The target is a bacterial protein of the nuclear transport factor 2 family.

Target sequence: MKAEELAKAWIEGWNAGRPDEIPLAENFVHKSPFGEVRGRSKYLEWVKPLAAENVTDLRVQRLMGSDQEAVIHFIMMTPNGPVDCCDWVVCNDGQISAIHSFYDASGLDTSG

Starting nanobody, numbered sequentially along its chain: EVQLVESGGGLVQAGGSLRLSCVASGIDLRYARVAWYRQPPGNERDWVATIDGIFTAHADSVKGRFTVSRDNAKNTLYLQMNSLEPEDTATYYCWDELREIWGQGTLVTVSS

The two are predicted to dock like this:
Amino acid sequence: MKAEELAKAWIEGWNAGRPDEIPLAENFVHKSPFGEVRGRSKYLEWVKPLAAENVTDLRVQRLMGSDQEAVIHFIMMTPNGPVDCCDWVVCNDGQISAIHSFYDASGLDTSG
Amino acid sequence: EVQLVESGGGLVQAGGSLRLSCVASGIDLRYARVAWYRQPPGNERDWVATIDGIFTAHADSVKGRFTVSRDNAKNTLYLQMNSLEPEDTATYYCWDELREIWGQGTLVTVSS
């Protein structure tokens, strides 16, 4: 699979509630404004409950890529409103090896 | 040096409320992946709630009753516990996933 197809599979896997079917490398790395997680199993275990509680839909806006890398712009629909996101997707041997997720974290606060 | 210090535990009657605090030093909780766990007497630690960036997640057994939150100015993680039941009796711990650091725990006892 080329990077654009893998970037689509990334978004569609989450939307379908089947993130285990996304072709992530064993050494997969996910970076976000809040840090980085190394390892496919560790990432999925941590993120699944967060996605289930907070993300209602991921709406692709634009996708561009080459054989090995893609950038996918999407809107993440949450109960607190839409979040404009851009994921840089790095692929190797038909699998996603890294995602670097960009979105505005500057106003995020869950203070009680 | 990174430390997590829980407080706010105590004895409370069933149906009551309690707010636990976890004060962090040596890390900025805005950029940490942190969770609450609990260990009932004689049992293993069970996941309760997670906060990661703008997202929170709660175990099914506590959804609607417990709310995790973060006060960035005080670098403090909270767990608001409402409608407490005797099965909520446990030692409650905060956990920094990336650094694999536990707090010392705070005991919550819910009497019938």

All structures and binding changes described here are a computational model's predictions, and none has been observed experimentally.

What happens when the binder takes Arg33Trp in CDR1 together with Thr50Phe in CDR2? The pair is predicted to impair binding. Arg33 lies against the target's Val37 and Trp46, and Thr50 against its Trp46 and Leu50, but the variant cannot be placed reliably on the target. Bulky rings at both positions may crowd Trp46, though neither edit is tested alone. The starting design remains the current lead.

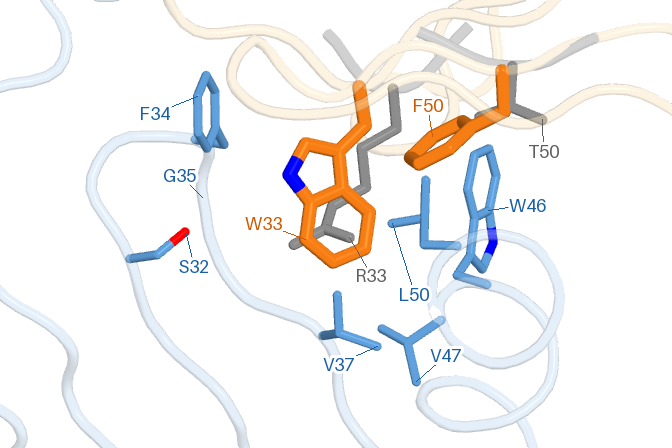
Arg33Trp and Thr50Phe near target Val37, Trp46 and Leu50, with old side chains in gray, new ones in orange and target residues in blue. Here and below, any dashes link polar atoms that lie close in one sampled model; the text goes by what most predictions agree on, which may be fewer bonds.

How does Ala57Lys in CDR2 fare? It gives a poorer predicted binder and is dropped. The alanine's methyl group rests on the target's helical Pro49 and Leu50, whereas the lysine variant has no trustworthy modelled position. A long, charged side chain probably fits badly against this close, nonpolar surface.

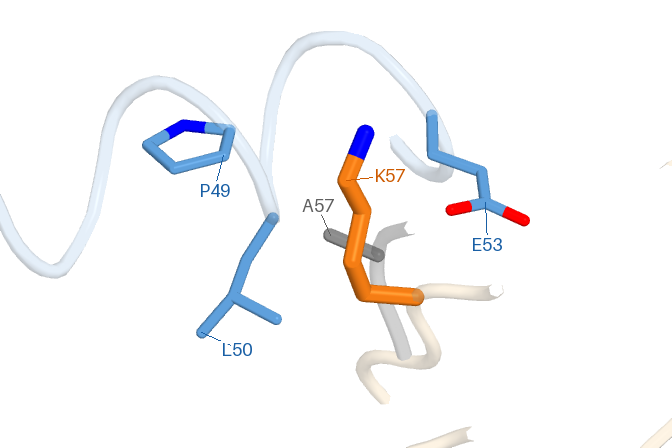
Ala57Lys with target Pro49, Leu50 and Glu53.

What comes of combining Ile54Asn in CDR2 with Glu100Trp in CDR3? Predicted binding is reduced, so neither is kept. Ile54 has nonpolar contacts with target Val83 and Leu108, while Glu100 only grazes target Lys42. Making the first polar and stripping the second of its negative charge could each be costly, but the variant's placement is too uncertain to tell.

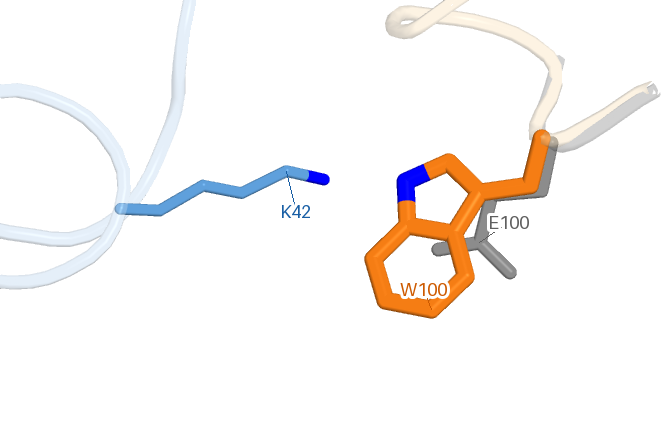
Glu100Trp beside target Lys42, with the variant laid onto the earlier design's pose.

What does Gly53Thr do in CDR2? Predicted binding is essentially unchanged, and the current lead stays. Glycine hardly reaches target Phe34, while threonine settles against both Phe34 and Ala105, and the binder's Tyr31 and Arg33 also gain contacts. However, the binder loses Asp52's hydrogen bond to target Trp46, Thr50's packing on that ring and Ile54's contact with target Leu108. The gains and losses appear to cancel.

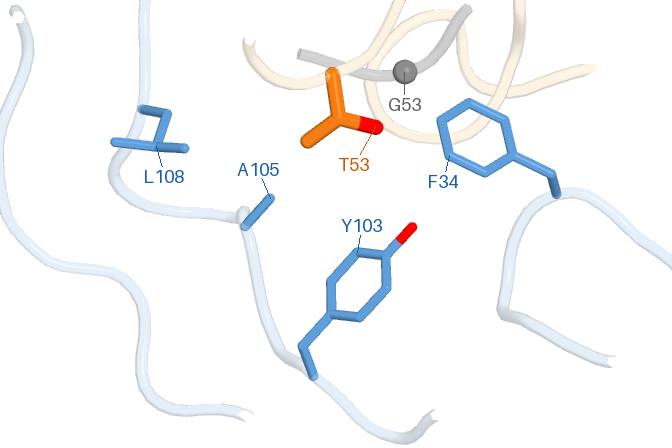
Gly53Thr among target Phe34, Tyr103, Ala105 and Leu108.

What is the effect of Phe55Asn, also in CDR2? It leaves predicted binding about the same and is not adopted. The phenyl ring touches target Leu50, Asn54 and Met76, of which asparagine keeps only Asn54. Binder Arg70 also loses a backbone hydrogen bond to target Ser111. New packing, including that of binder Ile54 on target Thr78 and Pro79, may compensate, so the ring looks dispensable in this design.

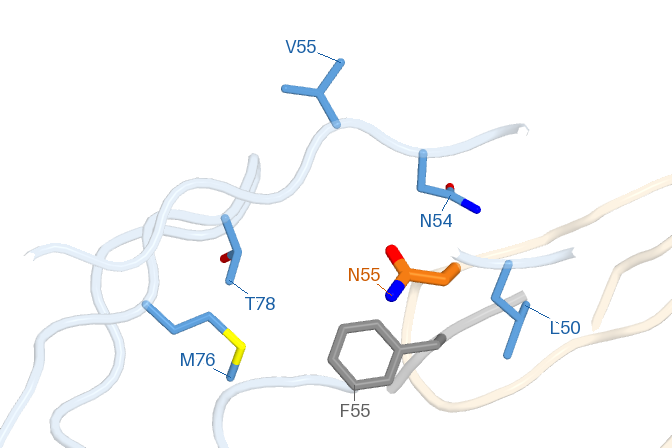
Phe55Asn with target Leu50, Asn54, Met76 and Thr78.

How does the binder respond to Tyr31Arg in CDR1 plus Glu97Phe in CDR3? Predicted binding is greatly improved, and this variant becomes the current lead. Tyr31 only skims target Pro33 and Phe34, whereas arginine donates a hydrogen bond to the Pro33 backbone. Glu97 has a salt bridge to target Lys42 and touches Trp46; phenylalanine gives up the bridge and lies against Val37, Lys42 and Trp46.

Lysine has a long hydrocarbon stem, so a ring can pack along it, and covering this patch may be worth more than an exposed charge pair. The step does not separate the contributions of its edits.

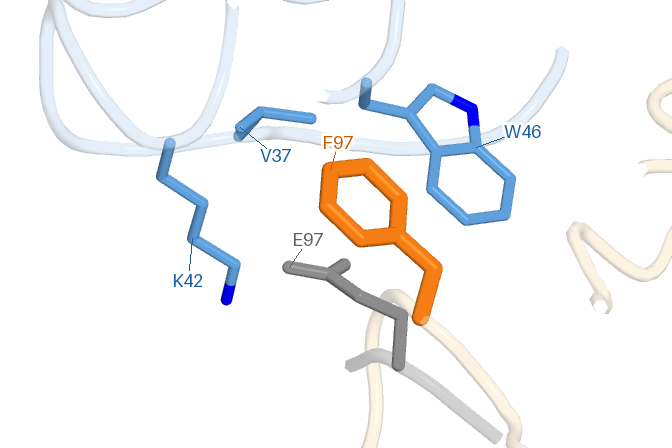
Glu97Phe with target Val37, Lys42 and Trp46.

What follows from Arg33Met in CDR1? The edit is computed to be favorable and joins the current lead. Arginine at this point touches target Phe34 and Trp46, and methionine keeps both while adding Val37. Binder Arg31 also gains packing and a backbone hydrogen bond at target Ala105. A flexible, uncharged chain plausibly suits this nonpolar patch because it can follow the surface without burying a charge.

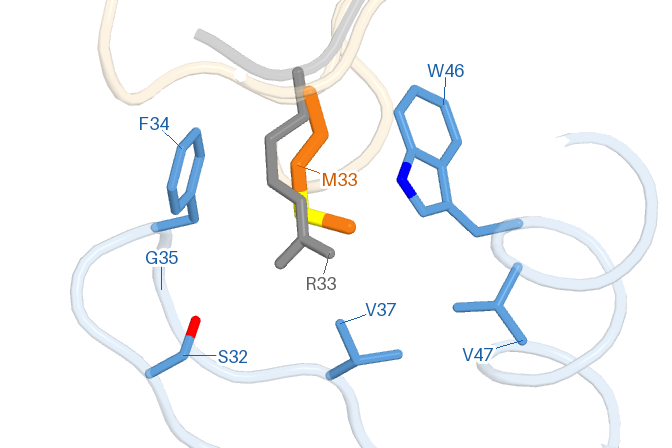
Arg33Met with target Phe34, Val37 and Trp46.

Where do the neighboring CDR1 edits Ala32Ser and Met33Phe take the design? It becomes a much poorer predicted binder, and the current lead stands. Binder residue 32 has only a glancing contact with target Phe34 either way. Phe33 still meets target Val37 and Trp46 but loses Phe34. The binder's Arg30 also loses a salt bridge to target Asp109, and Arg31 leaves target Ala105. A rigid ring may unsettle the loop, though the serine could share responsibility.

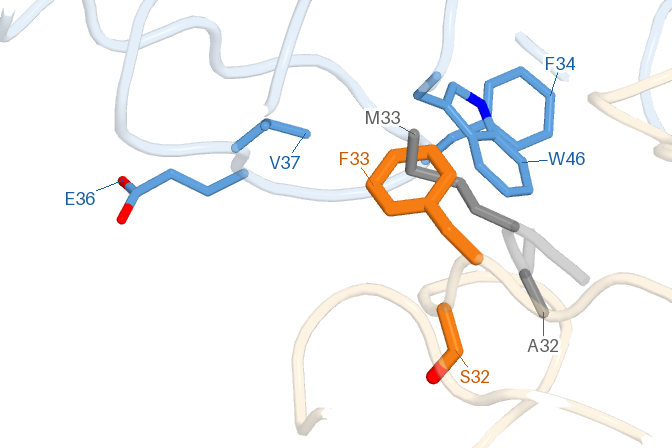
Met33Phe and Ala32Ser with target Phe34, Val37 and Trp46.

What does Phe97Gly in CDR3 change? It is predicted to impair binding severely and is discarded. The ring's packing on target Val37, Lys42 and Trp46 disappears, leaving glycine with a hydrogen bond from its backbone to Lys42. Binder Trp95 gains contact with target Trp46, but Arg30 loses its hold on target Asp109. Because this edit is made alone, it supports the value of Phe97, although glycine's flexibility may add to the cost.

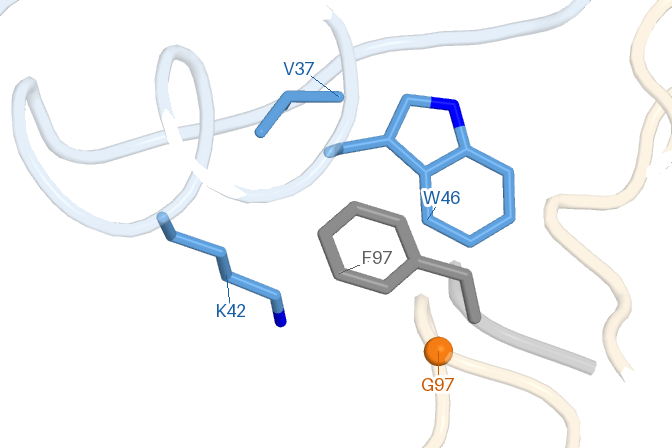
Phe97Gly beside target Val37, Lys42 and Trp46.

How do Phe55Ile and Ala57Leu work together in CDR2? They are computed to be strongly unfavorable, and both are left behind. In the current lead, Phe55 touches target Asn54, and Ala57 fits against target Pro49, Leu50 and Glu53. No dependable complex emerges for the variant. Both enlargements of residue 57, to lysine and to leucine, coincide with this uncertainty, which suggests limited room, but a cost from Ile55 cannot be excluded.

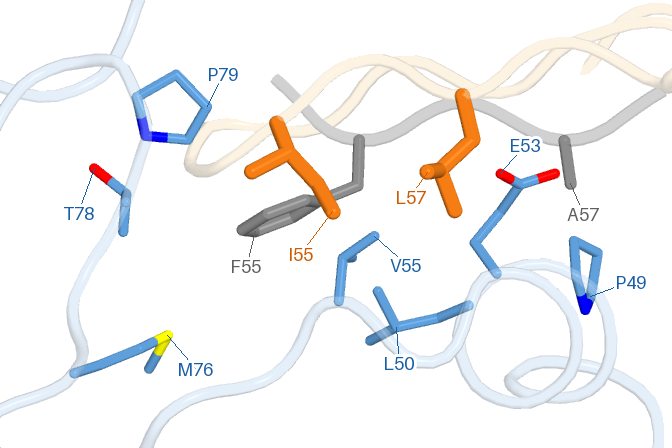
Ala57Leu and Phe55Ile near target Pro49, Leu50, Glu53 and Met76.

What is the result of Leu98Gln in CDR3? Predicted binding is sharply reduced, so leucine stays. It covers target Gly35 and Val37, where a loop enters a strand, and glutamine trades that packing for a hydrogen bond to the Glu36 backbone. Binder Arg31 also loses its contacts with target Ala105 and Asp109. A polar group must shed water to make such a bond, and here the exchange seems not to repay the lost nonpolar contact.

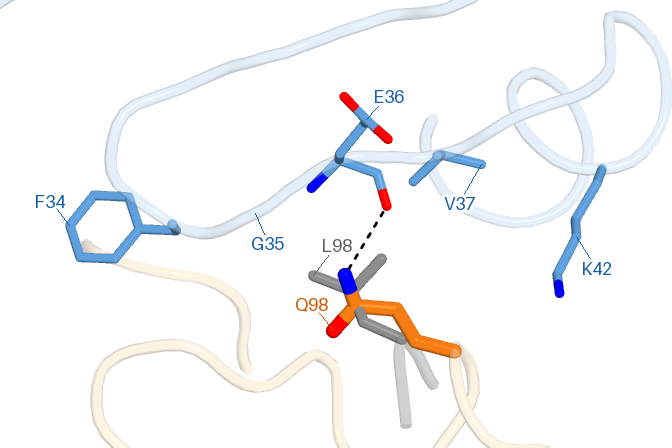
Leu98Gln with target Gly35, Glu36 and Val37.

How does the CDR2 pair Phe55Val and Thr56Ser compare with the current lead? This variant is a poorer predicted binder and is set aside. Valine still touches target Asn54, and serine's backbone hydrogen-bonds to it just as threonine's does. Farther away, binder Arg30 loses its salt bridge to target Asp109, and Arg31 its hydrogen bond to target Ala105. The contacts at the edited positions do not explain the decline.

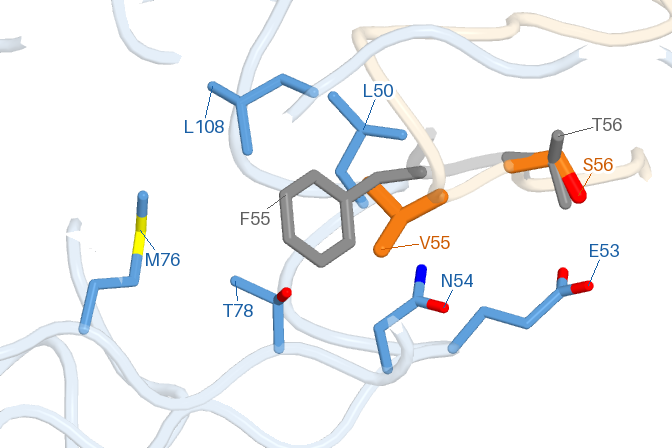
Phe55Val and Thr56Ser near target Glu53, Asn54 and Thr78.

What about Thr50Ile in CDR2? Predicted binding holds roughly level, and threonine is retained. Both side chains rest on target Trp46 and Leu50, and isoleucine also reaches Pro49. The site apparently accepts a somewhat larger nonpolar residue with the same branching, without rewarding the extra contact.

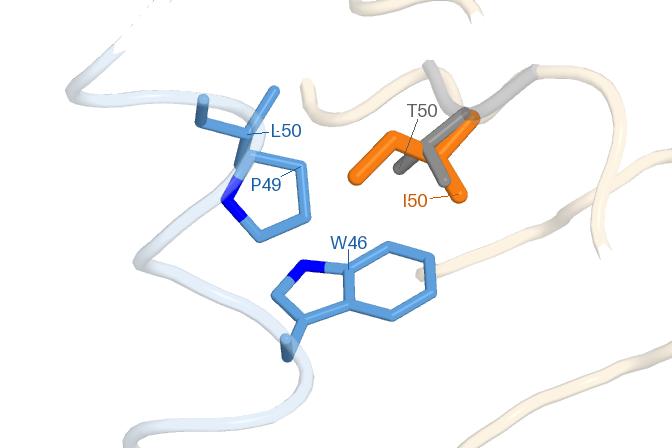
Thr50Ile against target Trp46, Pro49 and Leu50.

What happens with Asp52Val and Thr56Val, both in CDR2? Predicted binding is virtually unchanged, and neither is carried forward. Asp52 hydrogen-bonds to target Trp46 and packs against it and Leu50. Valine gives up Trp46, keeps Leu50 and picks up Phe34, perhaps an even trade. Val56 preserves the hydrogen bond to target Asn54, which comes from the binder's backbone and needs no threonine hydroxyl.

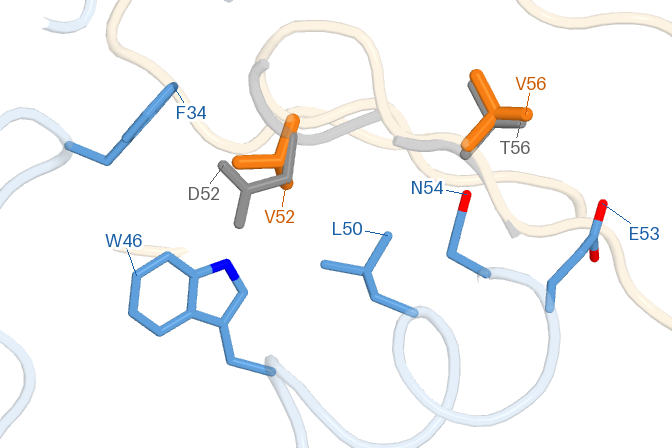
Asp52Val and Thr56Val with target Phe34, Trp46, Leu50 and Asn54.

What do the adjacent CDR2 edits Ile51Arg and Asp52His bring? They are predicted to improve binding, and both enter the current lead. Ile51 scarcely contacts target Trp46, whereas arginine hydrogen-bonds to the backbone of target Thr110 and Gly112, at the end of the chain shown. Framework Arg70 also gains a bond to the Thr110 backbone.

Histidine keeps aspartate's hydrogen bond to target Trp46 and its packing on Trp46 and Leu50, and adds Phe34. A polar ring can thus combine the contacts that aspartate and valine make separately. Either edit, or both, could account for the gain.

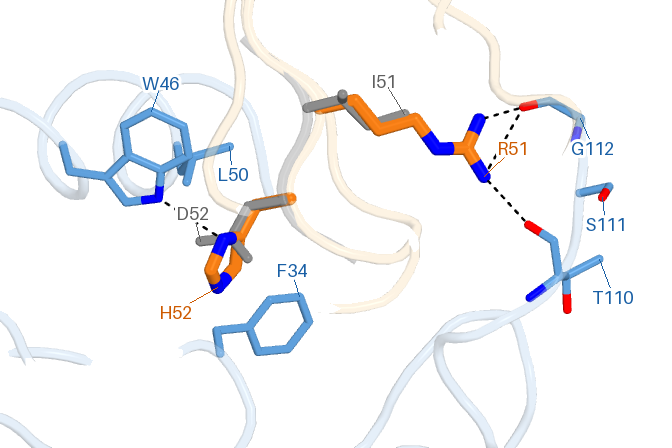
Asp52His and Ile51Arg with target Phe34, Trp46, Thr110 and Gly112.

How does CDR2 handle His52Lys with Ile54Val? The combination is computed to be unfavorable and is not kept. Lysine touches target Phe34, Trp46 and Leu50 as histidine does, but lacks the hydrogen bond to Trp46. Valine keeps isoleucine's contact with target Leu108 and swaps Asn80 for Pro79. Binder Met33 also loses target Phe34 and Val37. A charge among nonpolar residues and looser packing nearby are both plausible causes.

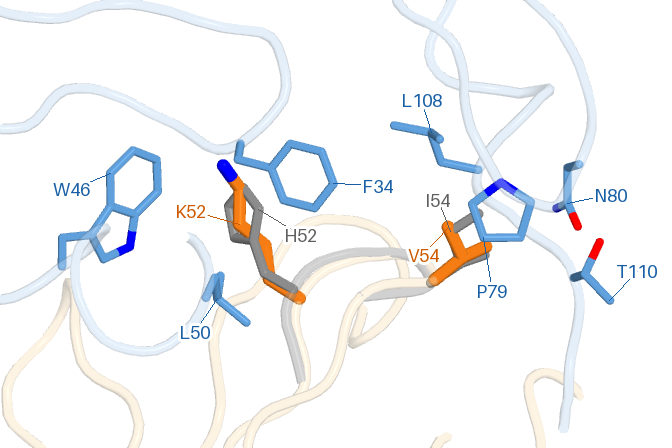
Ile54Val and His52Lys with target Phe34, Trp46, Pro79 and Leu108.

What is the outcome of Gly53Gln plus Ile54Tyr in CDR2? Predicted binding is reduced, leaving the current lead in place. Where glycine merely brushes target Phe34 and Leu108, glutamine packs against them and hydrogen-bonds to Tyr103. Tyrosine moves from isoleucine's Asn80 contact to target Thr78 and Pro79, keeps Leu108 and adds a backbone hydrogen bond to it.

Elsewhere, the binder loses Arg30's salt bridge to target Asp109, Phe55's contact with Thr78 and Leu98's with Gly35. The added bulk may shift the binder enough to outweigh the local gains.

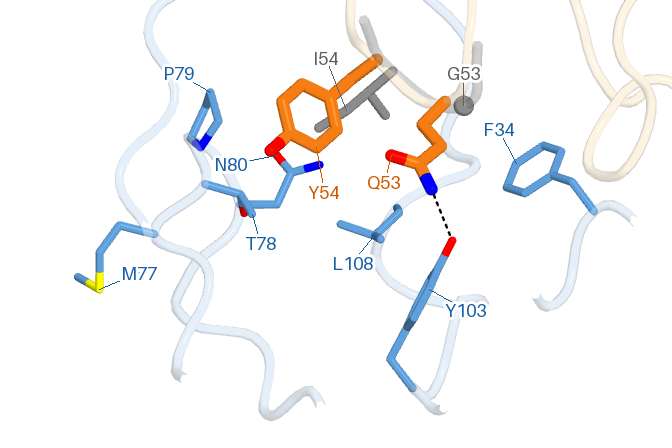
Ile54Tyr and Gly53Gln with target Phe34, Thr78, Pro79, Tyr103 and Leu108.

What do Arg31Tyr and Ala35Tyr do in CDR1? They yield a poorer predicted binder, and neither is adopted. Arg31 touches target Pro33 and Ala105 and forms a salt bridge with Asp109. Tyrosine touches Phe34, Ala105 and Asp109, replacing the bridge with a hydrogen bond. Ala35 packs against target Trp46, but the much larger Tyr35 only grazes it and Glu45. Binder Thr50 also loses its packing on Trp46, and His52 its hydrogen bond. The lost charge pair and the disturbance around Trp46 may both contribute.

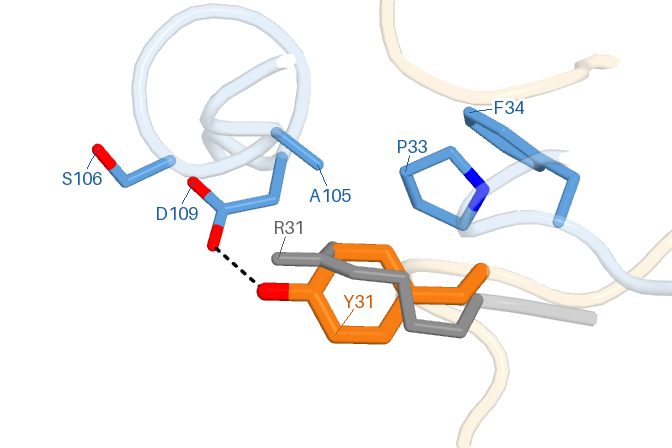
Arg31Tyr with target Pro33, Phe34, Ala105 and Asp109.

The best design overall carries Tyr31Arg, Arg33Met, Ile51Arg, Asp52His and Glu97Phe. It is a far better predicted binder than the starting nanobody, and its interface is modelled with confidence.

Final sequence: EVQLVESGGGLVQAGGSLRLSCVASGIDLRRAMVAWYRQPPGNERDWVATRHGIFTAHADSVKGRFTVSRDNAKNTLYLQMNSLEPEDTATYYCWDFLREIWGQGTLVTVSS

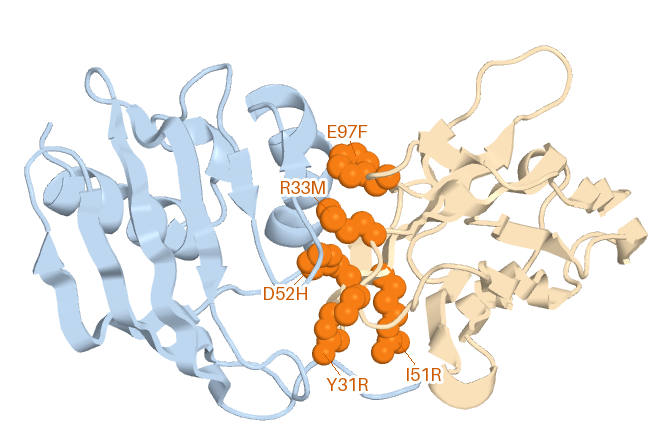
The whole final complex, with the target pale blue, the binder pale orange and the side chains that differ from the start as orange spheres.

The predictions favor a binder that covers the target's Phe34, Val37, Trp46 and Leu50 with closely fitting, uncharged side chains. The clearest evidence, from single edits, supports flexible methionine at binder position 33, a phenyl ring at 97 and nonpolar leucine at 98. Histidine at 52 adds packing and a hydrogen bond to target Trp46, though its benefit is seen only together with Arg51. Position 50 accepts threonine or isoleucine, while alanine is the best-supported choice at 57 and, less certainly, at 35.

Around this center, the favored design is polar. Its Arg30 and Arg31 pair with target Asp109, and its Glu100 with target Lys42. Binder Arg51 and the framework's Arg70 and Asn72 hydrogen-bond to the target's last residues, and the backbones of binder Thr56 and His58 engage target Asn54 and Glu53. Binder Ile54 stays against target Leu108, and its replacements, all tested in pairs, come with reduced predicted binding.

The predictions argue against removing the ring at binder position 97, making 98 polar or putting a long side chain at 57. More tentatively, they discourage aromatic rings at 33 and 35 and lysine at 52. They also give little reason to add a local contact when it costs established ones elsewhere.